# Side-chain swaps in a nanobody against a GreA/GreB family elongation factor

The target was a GreA/GreB family elongation factor from Verrucomicrobium: MKSSPLFAISQSDLHTLRTFLEHDDAFNPLDARERGLLVDRLREAKVVDDESKDGLSVAGLQTLVQVEDLSTSPPDRFDFTLVLPHEANFEDDQISILSPLGAAVFGRAAGTQVAMDSPTGTRRLQLLAVFKKAAIH

The starting binder was a nanobody (VHH): QVQLVESGGGLVQPGGRLRLSCAASGFTSLIKYTQWYRQSPGTERELVAAISSNGLVIDYGDSVKGRFTISRDNAKTTVYLEMNSLKPEDTATYYCSAYINKVNYWGRGTQVTVSS

Folding the sequences together gives this model.
């Protein structure tokens, strides 16, 4: 029996996502299916302390994520920032947590391998590193 | 220099499907994103779908999510747009675009008309 992948979310990200889900009607960027998937993800996630010591760098909102595509030779590296759906801007490498790539890495720790479903098949990615955006105030 | 040729447009009834192709030639290794845009008379050009050259970034316009699928072939020289459950509102000229070094290069476009 395989255990399910561990999904981790910081307290601040949990708060942000709950607020997004509660007040998003005027924005309405999510259809019913997308909203349900996000709610299910939050229900399953392990909540971690914002200020916990490093030993687990988790891909969260406003983090810079570095991946390698193990499906290429040589492996291609791609760096991007995870954001909420309405903040997405692919030209600036700001990727929605609900996109195929975002959903594959969100809540996952650096050093793990993840699978991303694509129209041409499953891609295998190595999560190389995650960097948190420094808070100012 | 990059050249883009769209094909696969046509007339189709509501609920129908079409597959658009965008064939790229020239210095295609410089392409970061291949995109589909569309424009109806009297409107601004809108993003329909985008796919990165590495295939990891895929994005769709809100009005087409769940109905359209962007993909690329193994040789990475052709990008496709599968259009399902077509509606009259999808009637437009569809343009392929290659995003290179912060500049978009455009094809001539292909017409899609959805009418009963």
């Amino acid at each position: 029996m395989k255990s399910s992948p561990l999904f981790a979310i910081s307290q601040s990200d949990l708060h942000t996502l709950r607020t997004f889900l509660e007040h998003d009607d005027a924005f309405n960027p999510l259809d019913a299916r997308e909203r349900g998937l996000l709610v299910d993800r939050l229900r399953e996630a392990k909540v971690v302390d914002d200020e916990s010591k490093d030993g687990l760098s988790v891909a969260g909102l406003q983090t810079l994520v570095q991946v390698e595509d193990l499906s290429t030779s040589p492996p291609d590296r791609f760096d991007f920032t995870l954001v909420l759906p309405h903040e997405a801007n692919f030209e600036d490498d700001q990727i929605s947590i609900l996109s195929p790539l975002g959903a594959a890495v969100f809540g996952r720790a650096a050093g793990t391998q993840v699978a991303m479903d694509s129209p041409t098949g499953t891609r295998r990615l190595q999560l190389l590193a995650v960097f948190k955006k420094a808070a100012i105030h | 220099q990059v050249q883009l040729v769209e094909s696969g447009g046509g007339l189709v009834q509501p609920g129908g499907r079409l597959r658009l192709s965008c064939a790229a030639s020239g210095f295609t290794s410089l392409i970061k994103y291949t995109q589909w845009y569309r424009q109806s008379p009297g409107t601004e050009r809108e993003l329909v779908a985008a796919i990165s050259s590495n295939g990891l970034v895929i994005d769709y316009g809100d009005s087409v999510k769940g109905r359209f699928t962007i993909s690329r072939d193994n040789a990475k020289t052709t990008v496709y747009l599968e259009m399902n459950s077509l509606k009259p509102e999808d009637t437009a000229t569809y343009y392929c675009s290659a995003y290179i070094n912060k500049v978009n290069y455009w094809g001539r476009g292909t017409q899609v008309t959805v009418s009963s």

Residues are numbered sequentially along each chain, not by an antibody scheme. All structures and effects on binding described here were computed by a prediction model, and none was measured in a laboratory.

The site had two parts. A target loop carrying F90, E91 and D93 met binder K32, Y33 and Q35 of CDR1, along with L47, A50 and Y99. Binder CDR2 also lay against target strand residues, including F78, I95, M116 and R123, and the loop at target P119. Each design was made from the best so far, the incumbent, and compared with it.

## K32->I

The CDR1 swap K32->I was predicted to be damaging. The lysine had formed a salt bridge with target D93, and with isoleucine the binder could not be placed reliably. That charge pair probably helped anchor CDR1, and the starting design remained the incumbent.

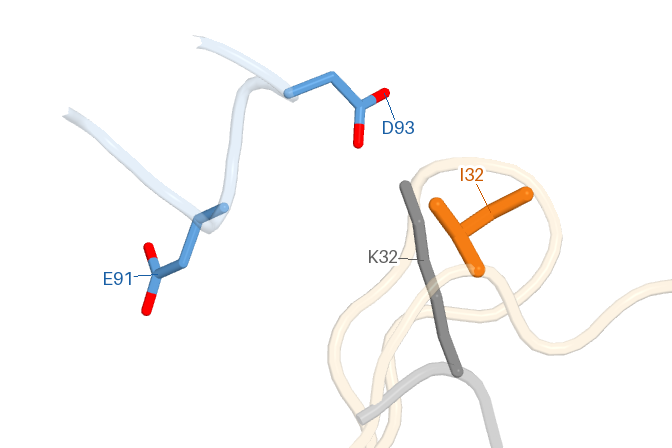
K32->I beside target E91 and D93, with the old side chain gray, the new one orange and target residues blue. Throughout, dashed lines are the polar contacts of just the one model drawn; the text goes by what most predictions agree on, which may be fewer bonds.

## Y33->K

Y33->K, also in CDR1, underperformed in silico and was dropped. The tyrosine had rested against target F90 and E91, hydrogen-bonding to the F90 backbone and to D93. Lysine gave no dependable pose, suggesting that a positive charge near this acidic loop could not replace the ring and hydroxyl.

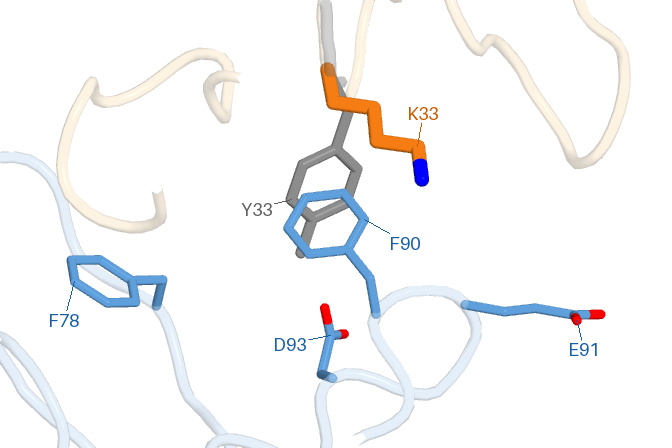
Y33->K with target F78, F90, E91 and D93.

## I58->Y

In CDR2, I58->Y was expected to enhance affinity and became the incumbent. Isoleucine had touched only target P119. Tyrosine also reached target P100 and S118 and hydrogen-bonded to the D117 backbone. Aromatic rings sit well against prolines, which, with the added bond, may explain the gain.

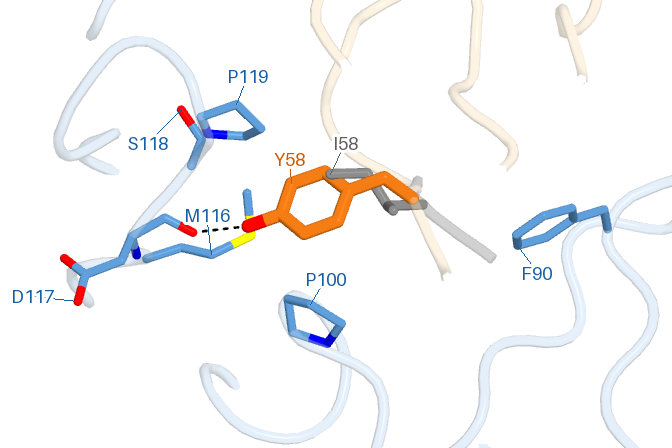
I58->Y with target P100, D117, S118 and P119.

## Y58->P

The calculation strongly disfavored Y58->P, so tyrosine stayed. No credible complex emerged to preserve its contacts with target P100 and D117 through P119. Proline lacks tyrosine's reach and may also have distorted the CDR2 backbone.

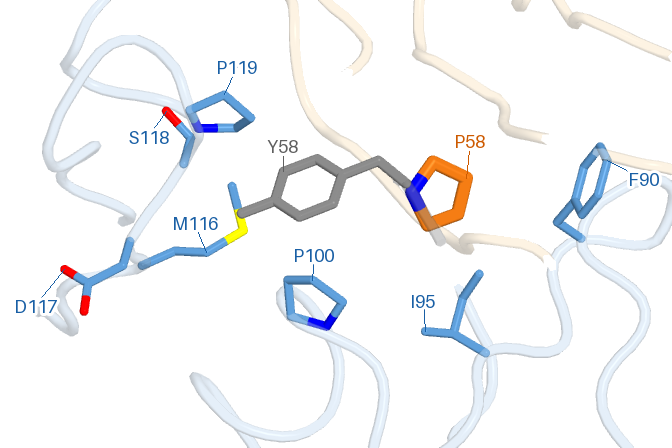
Y58->P with target P100 and M116 through P119.

## Y33->L, D59->S and Y99->W

Combining Y33->L, D59->S and Y99->W, one swap in each CDR, was expected to reduce affinity, and the incumbent stood. L33 still touched target F90 but lost the tyrosine's contact and hydrogen bond with target E91. S59 gave up the aspartate's contact with target F90, while W99 stayed against E91. Binder A50 also left target F90, and binder K65 lost a salt bridge to target E34. A looser hold on the F90 loop was a plausible cause, though no single swap could be blamed.

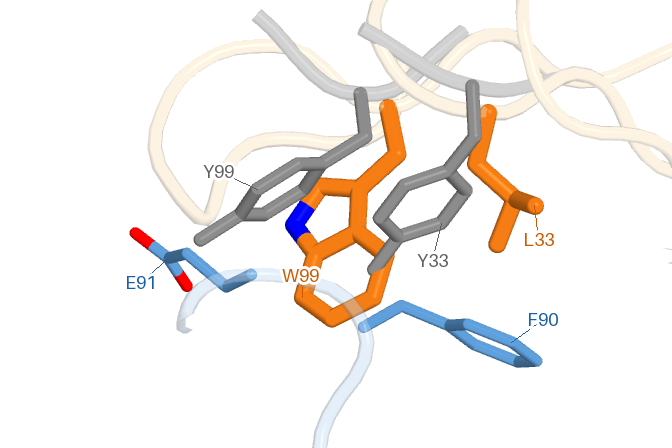
Y33->L and Y99->W with target F90 and E91.

## A50->Y and Y58->W

The CDR2 pair A50->Y and Y58->W outperformed the incumbent in silico, and both were carried forward. Y50 met target F90 as alanine had, but offered a ring in place of a methyl group. W58 lost the hydrogen bond to the target D117 backbone and spread across target P100 and M116 through P119. Binder D59 no longer touched target F90. Added aromatic surface may have outweighed the losses, but neither swap was tested alone.

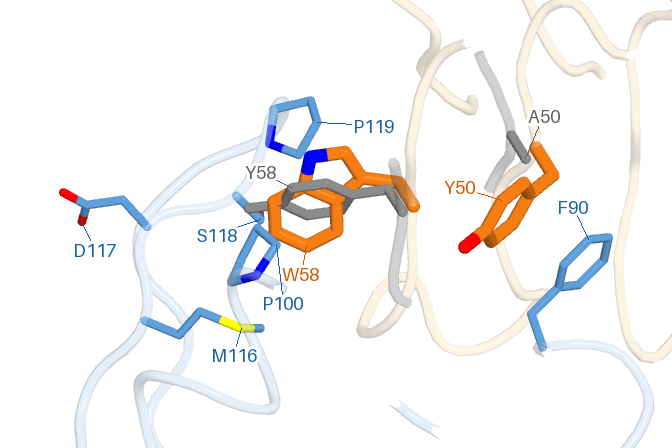
A50->Y and Y58->W with target F90, P100 and M116 through P119.

## N54->D and L56->V

Together, N54->D and L56->V in CDR2 were predicted to be severely damaging and were discarded. N54 had made a backbone hydrogen bond to target R123, and L56 had nestled among target D69, F78, M116, R123 and L125. The new design had no trustworthy pose. Valine may have underfilled that pocket, although the added charge could also have contributed.

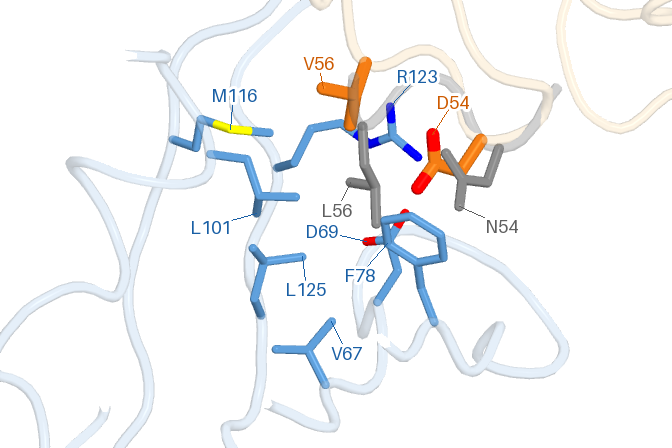
N54->D and L56->V laid onto the earlier design's pose, with target D69, F78, M116, R123 and L125.

## V57->I

V57->I in CDR2 was disfavored by the calculation, leaving the incumbent unchanged. Isoleucine kept valine's contacts with target F78 and I95 and added L101. Elsewhere, binder N104 gained a hydrogen bond to target E91, while binder G55 lost its backbone bond to target R123. This mix of gains and losses did not clearly explain the result.

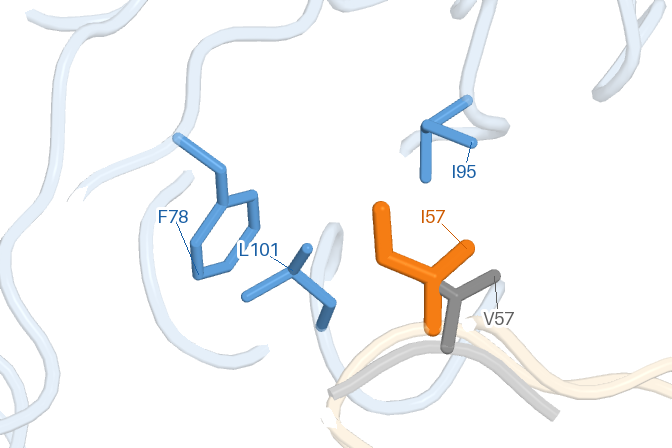
V57->I with target F78, I95 and L101.

## Y50->E, L56->F and Y99->R

A design with Y50->E and L56->F in CDR2 and Y99->R in CDR3 underperformed badly in silico and was set aside. The tyrosines at 50 and 99 had leaned on target F90 and E91 respectively, and L56 had occupied the pocket beside target F78. The binder's placement now became uncertain. A charge against target F90 or crowding in the pocket could each have been responsible.

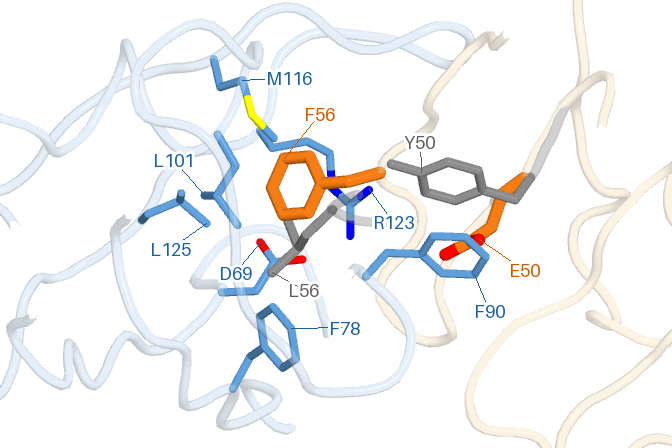
Y50->E and L56->F laid onto the earlier design's pose, with target F78, F90, M116 and L125.

## G55->E, V57->I and W58->Y

The CDR2 swaps G55->E, V57->I and W58->Y were expected to enhance affinity greatly, and this design became the incumbent. Glycine had offered target R123 only a backbone hydrogen bond, whereas glutamate formed a salt bridge with it and hydrogen-bonded to target T120. I57 again added target L101. Y58 gave up tryptophan's contact with target M116 but restored the bond to the D117 backbone.

Binder D59 also met target S99 and binder N104 bonded to target E91, while binder L56 lost target L125. The new charge pair was an attractive explanation, but it was never isolated. Since V57->I had underperformed alone, its effect may have depended on its neighbors, or their gains may have covered its cost.

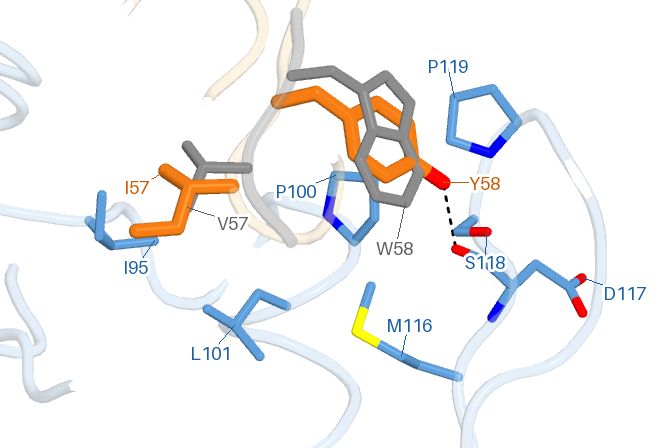
V57->I and W58->Y with target I95, P100, L101, D117 and P119.

## Y50->L, L56->F and Y58->D

Y50->L, L56->F and Y58->D, all in CDR2, were heavily disfavored by the calculation and were not kept. The old residues had engaged target F90, the F78 pocket and the P100/P119 surface respectively, and their replacements yielded no reliable complex. Removing two rings while enlarging residue 56 probably spoiled the fit.

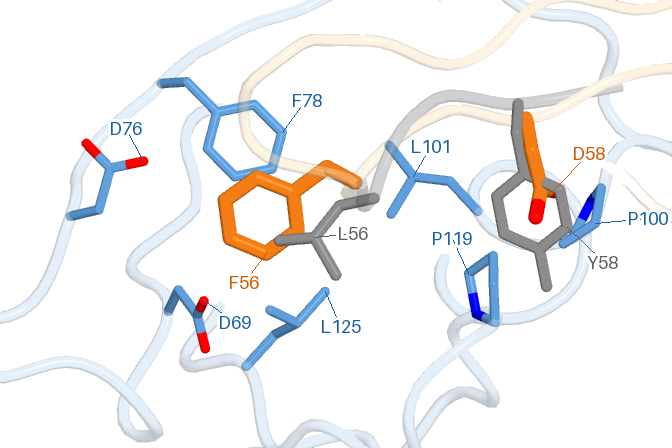
L56->F and Y58->D laid onto the earlier design's pose, with target D69, F78, P100 and P119.

## E55->W, D59->S and Y99->K

Swapping E55->W and D59->S in CDR2 with Y99->K in CDR3 was expected to reduce affinity sharply, so the incumbent held. E55 had bonded to target T120 and R123, D59 had touched target S99, and Y99 had lain against target E91. No convincing pose remained. Tryptophan cannot form the salt bridge, which may have mattered, but the other swaps clouded that reading.

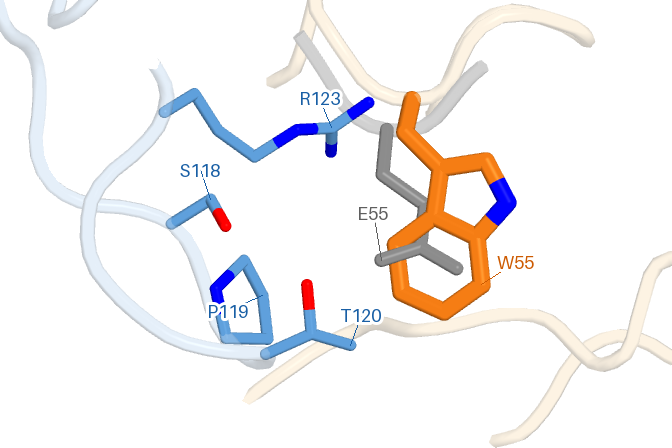
E55->W with target S118, P119, T120 and R123.

## L56->I

On its own, L56->I in CDR2 was predicted to be highly damaging, and leucine was retained. Leucine had sat among target D69, F78, M116 and R123. With isoleucine the binder shifted, and residue 56 merely grazed target K133. The two side chains are equal in size and similarly hydrophobic, so the pocket apparently selected for shape, disfavoring a branch next to the backbone.

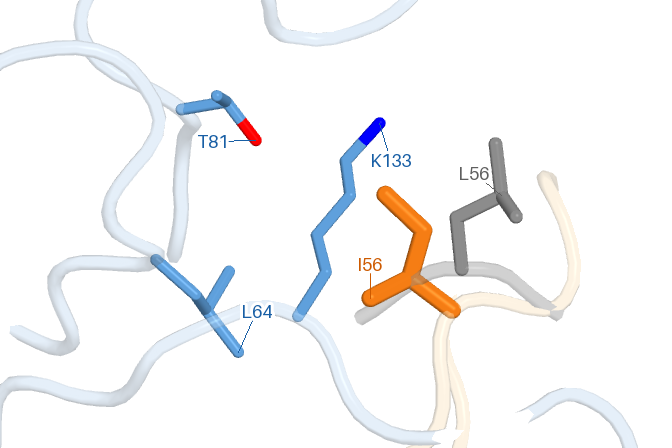
L56->I with the old binder laid onto the new pose, beside target L64, T81 and K133.

## L56->V and Y58->N

The CDR2 combination of L56->V and Y58->N underperformed by a wide margin in silico and was rejected. Valine kept target F78 and M116 but exchanged D69 and R123 for L101 and L125. Asparagine only brushed target S99 and P100, losing tyrosine's hold on D117 through P119. Binder N54 gained a hydrogen bond to target D76, which apparently could not compensate for two smaller side chains.

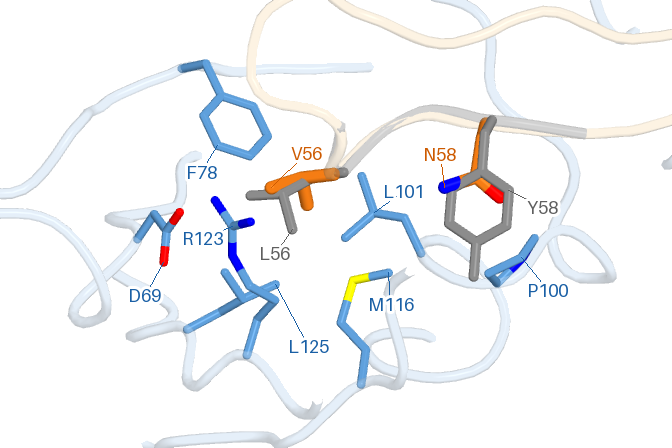
L56->V and Y58->N with target F78, P100, L101, M116 and L125.

## L56->R, D59->Y and N104->G

The calculation strongly disfavored L56->R and D59->Y in CDR2 combined with N104->G in CDR3, and none was adopted. L56 had filled the pocket at target F78, D59 had met target S99, and N104 had hydrogen-bonded to target E91. The model could not settle on a pose. Burying arginine near target R123 may have been costly, although the three effects could not be separated.

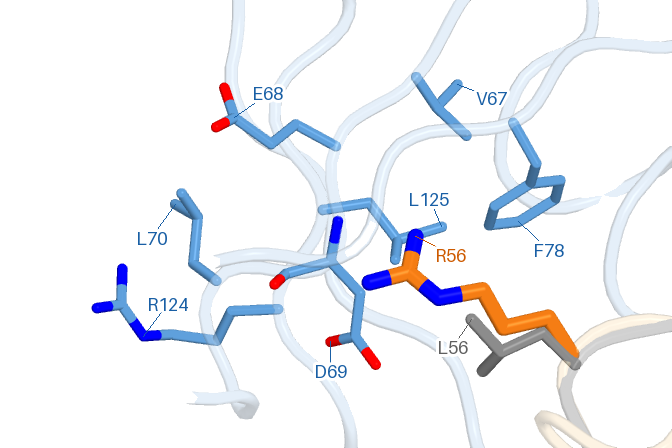
L56->R laid onto the earlier design's pose, with target V67, D69, F78 and L125.

## The design with A50->Y, G55->E, V57->I and I58->Y

The best design overall had this sequence: QVQLVESGGGLVQPGGRLRLSCAASGFTSLIKYTQWYRQSPGTERELVAYISSNELIYDYGDSVKGRFTISRDNAKTTVYLEMNSLKPEDTATYYCSAYINKVNYWGRGTQVTVSS

It far outperformed the starting nanobody in silico, and its interface was predicted with confidence. All its changes lay in CDR2. In the framework, binder K65 formed a salt bridge with target E34, although binder D62 placed a like charge near that same glutamate.

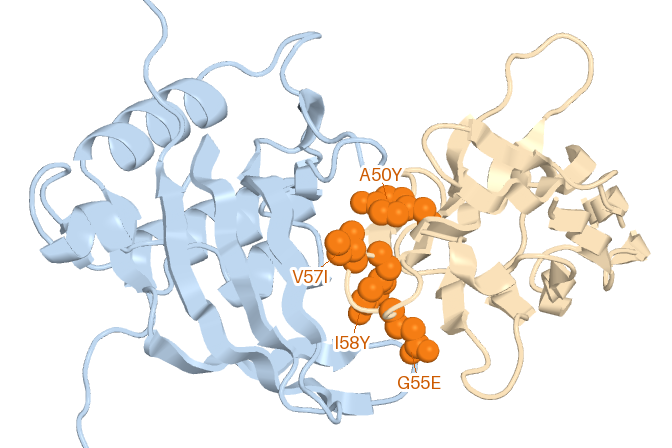
The final complex, with the target pale blue, the binder pale orange and side chains that differ from the start as orange spheres.

## What this target wants from a binder

At the target loop bearing F90, E91 and D93, the predictions favored a positive charge at binder position 32 and tyrosine at 33, each supported by a single swap. Binder Y50 and Y99 also lined this loop, but were varied only in combinations.

Along CDR2, the predictions favored leucine at 56 for the pocket between target F78 and M116, and an aromatic ring at 58 against target P100 and P119, where tyrosine also bonded to the D117 backbone. They favored glutamate at 55 facing target R123 and T120, with isoleucine at 57 against target F78, I95 and L101, though only as part of a joint change.

The calculations argued against removing binder K32 or Y33, putting proline at 58, or making V57->I alone. Designs with a small polar residue at 58 or with leucine or glutamate at 50 also fared poorly, though each carried a swap at 56 as well. Every design that replaced binder L56, even with isoleucine, was predicted to be far worse.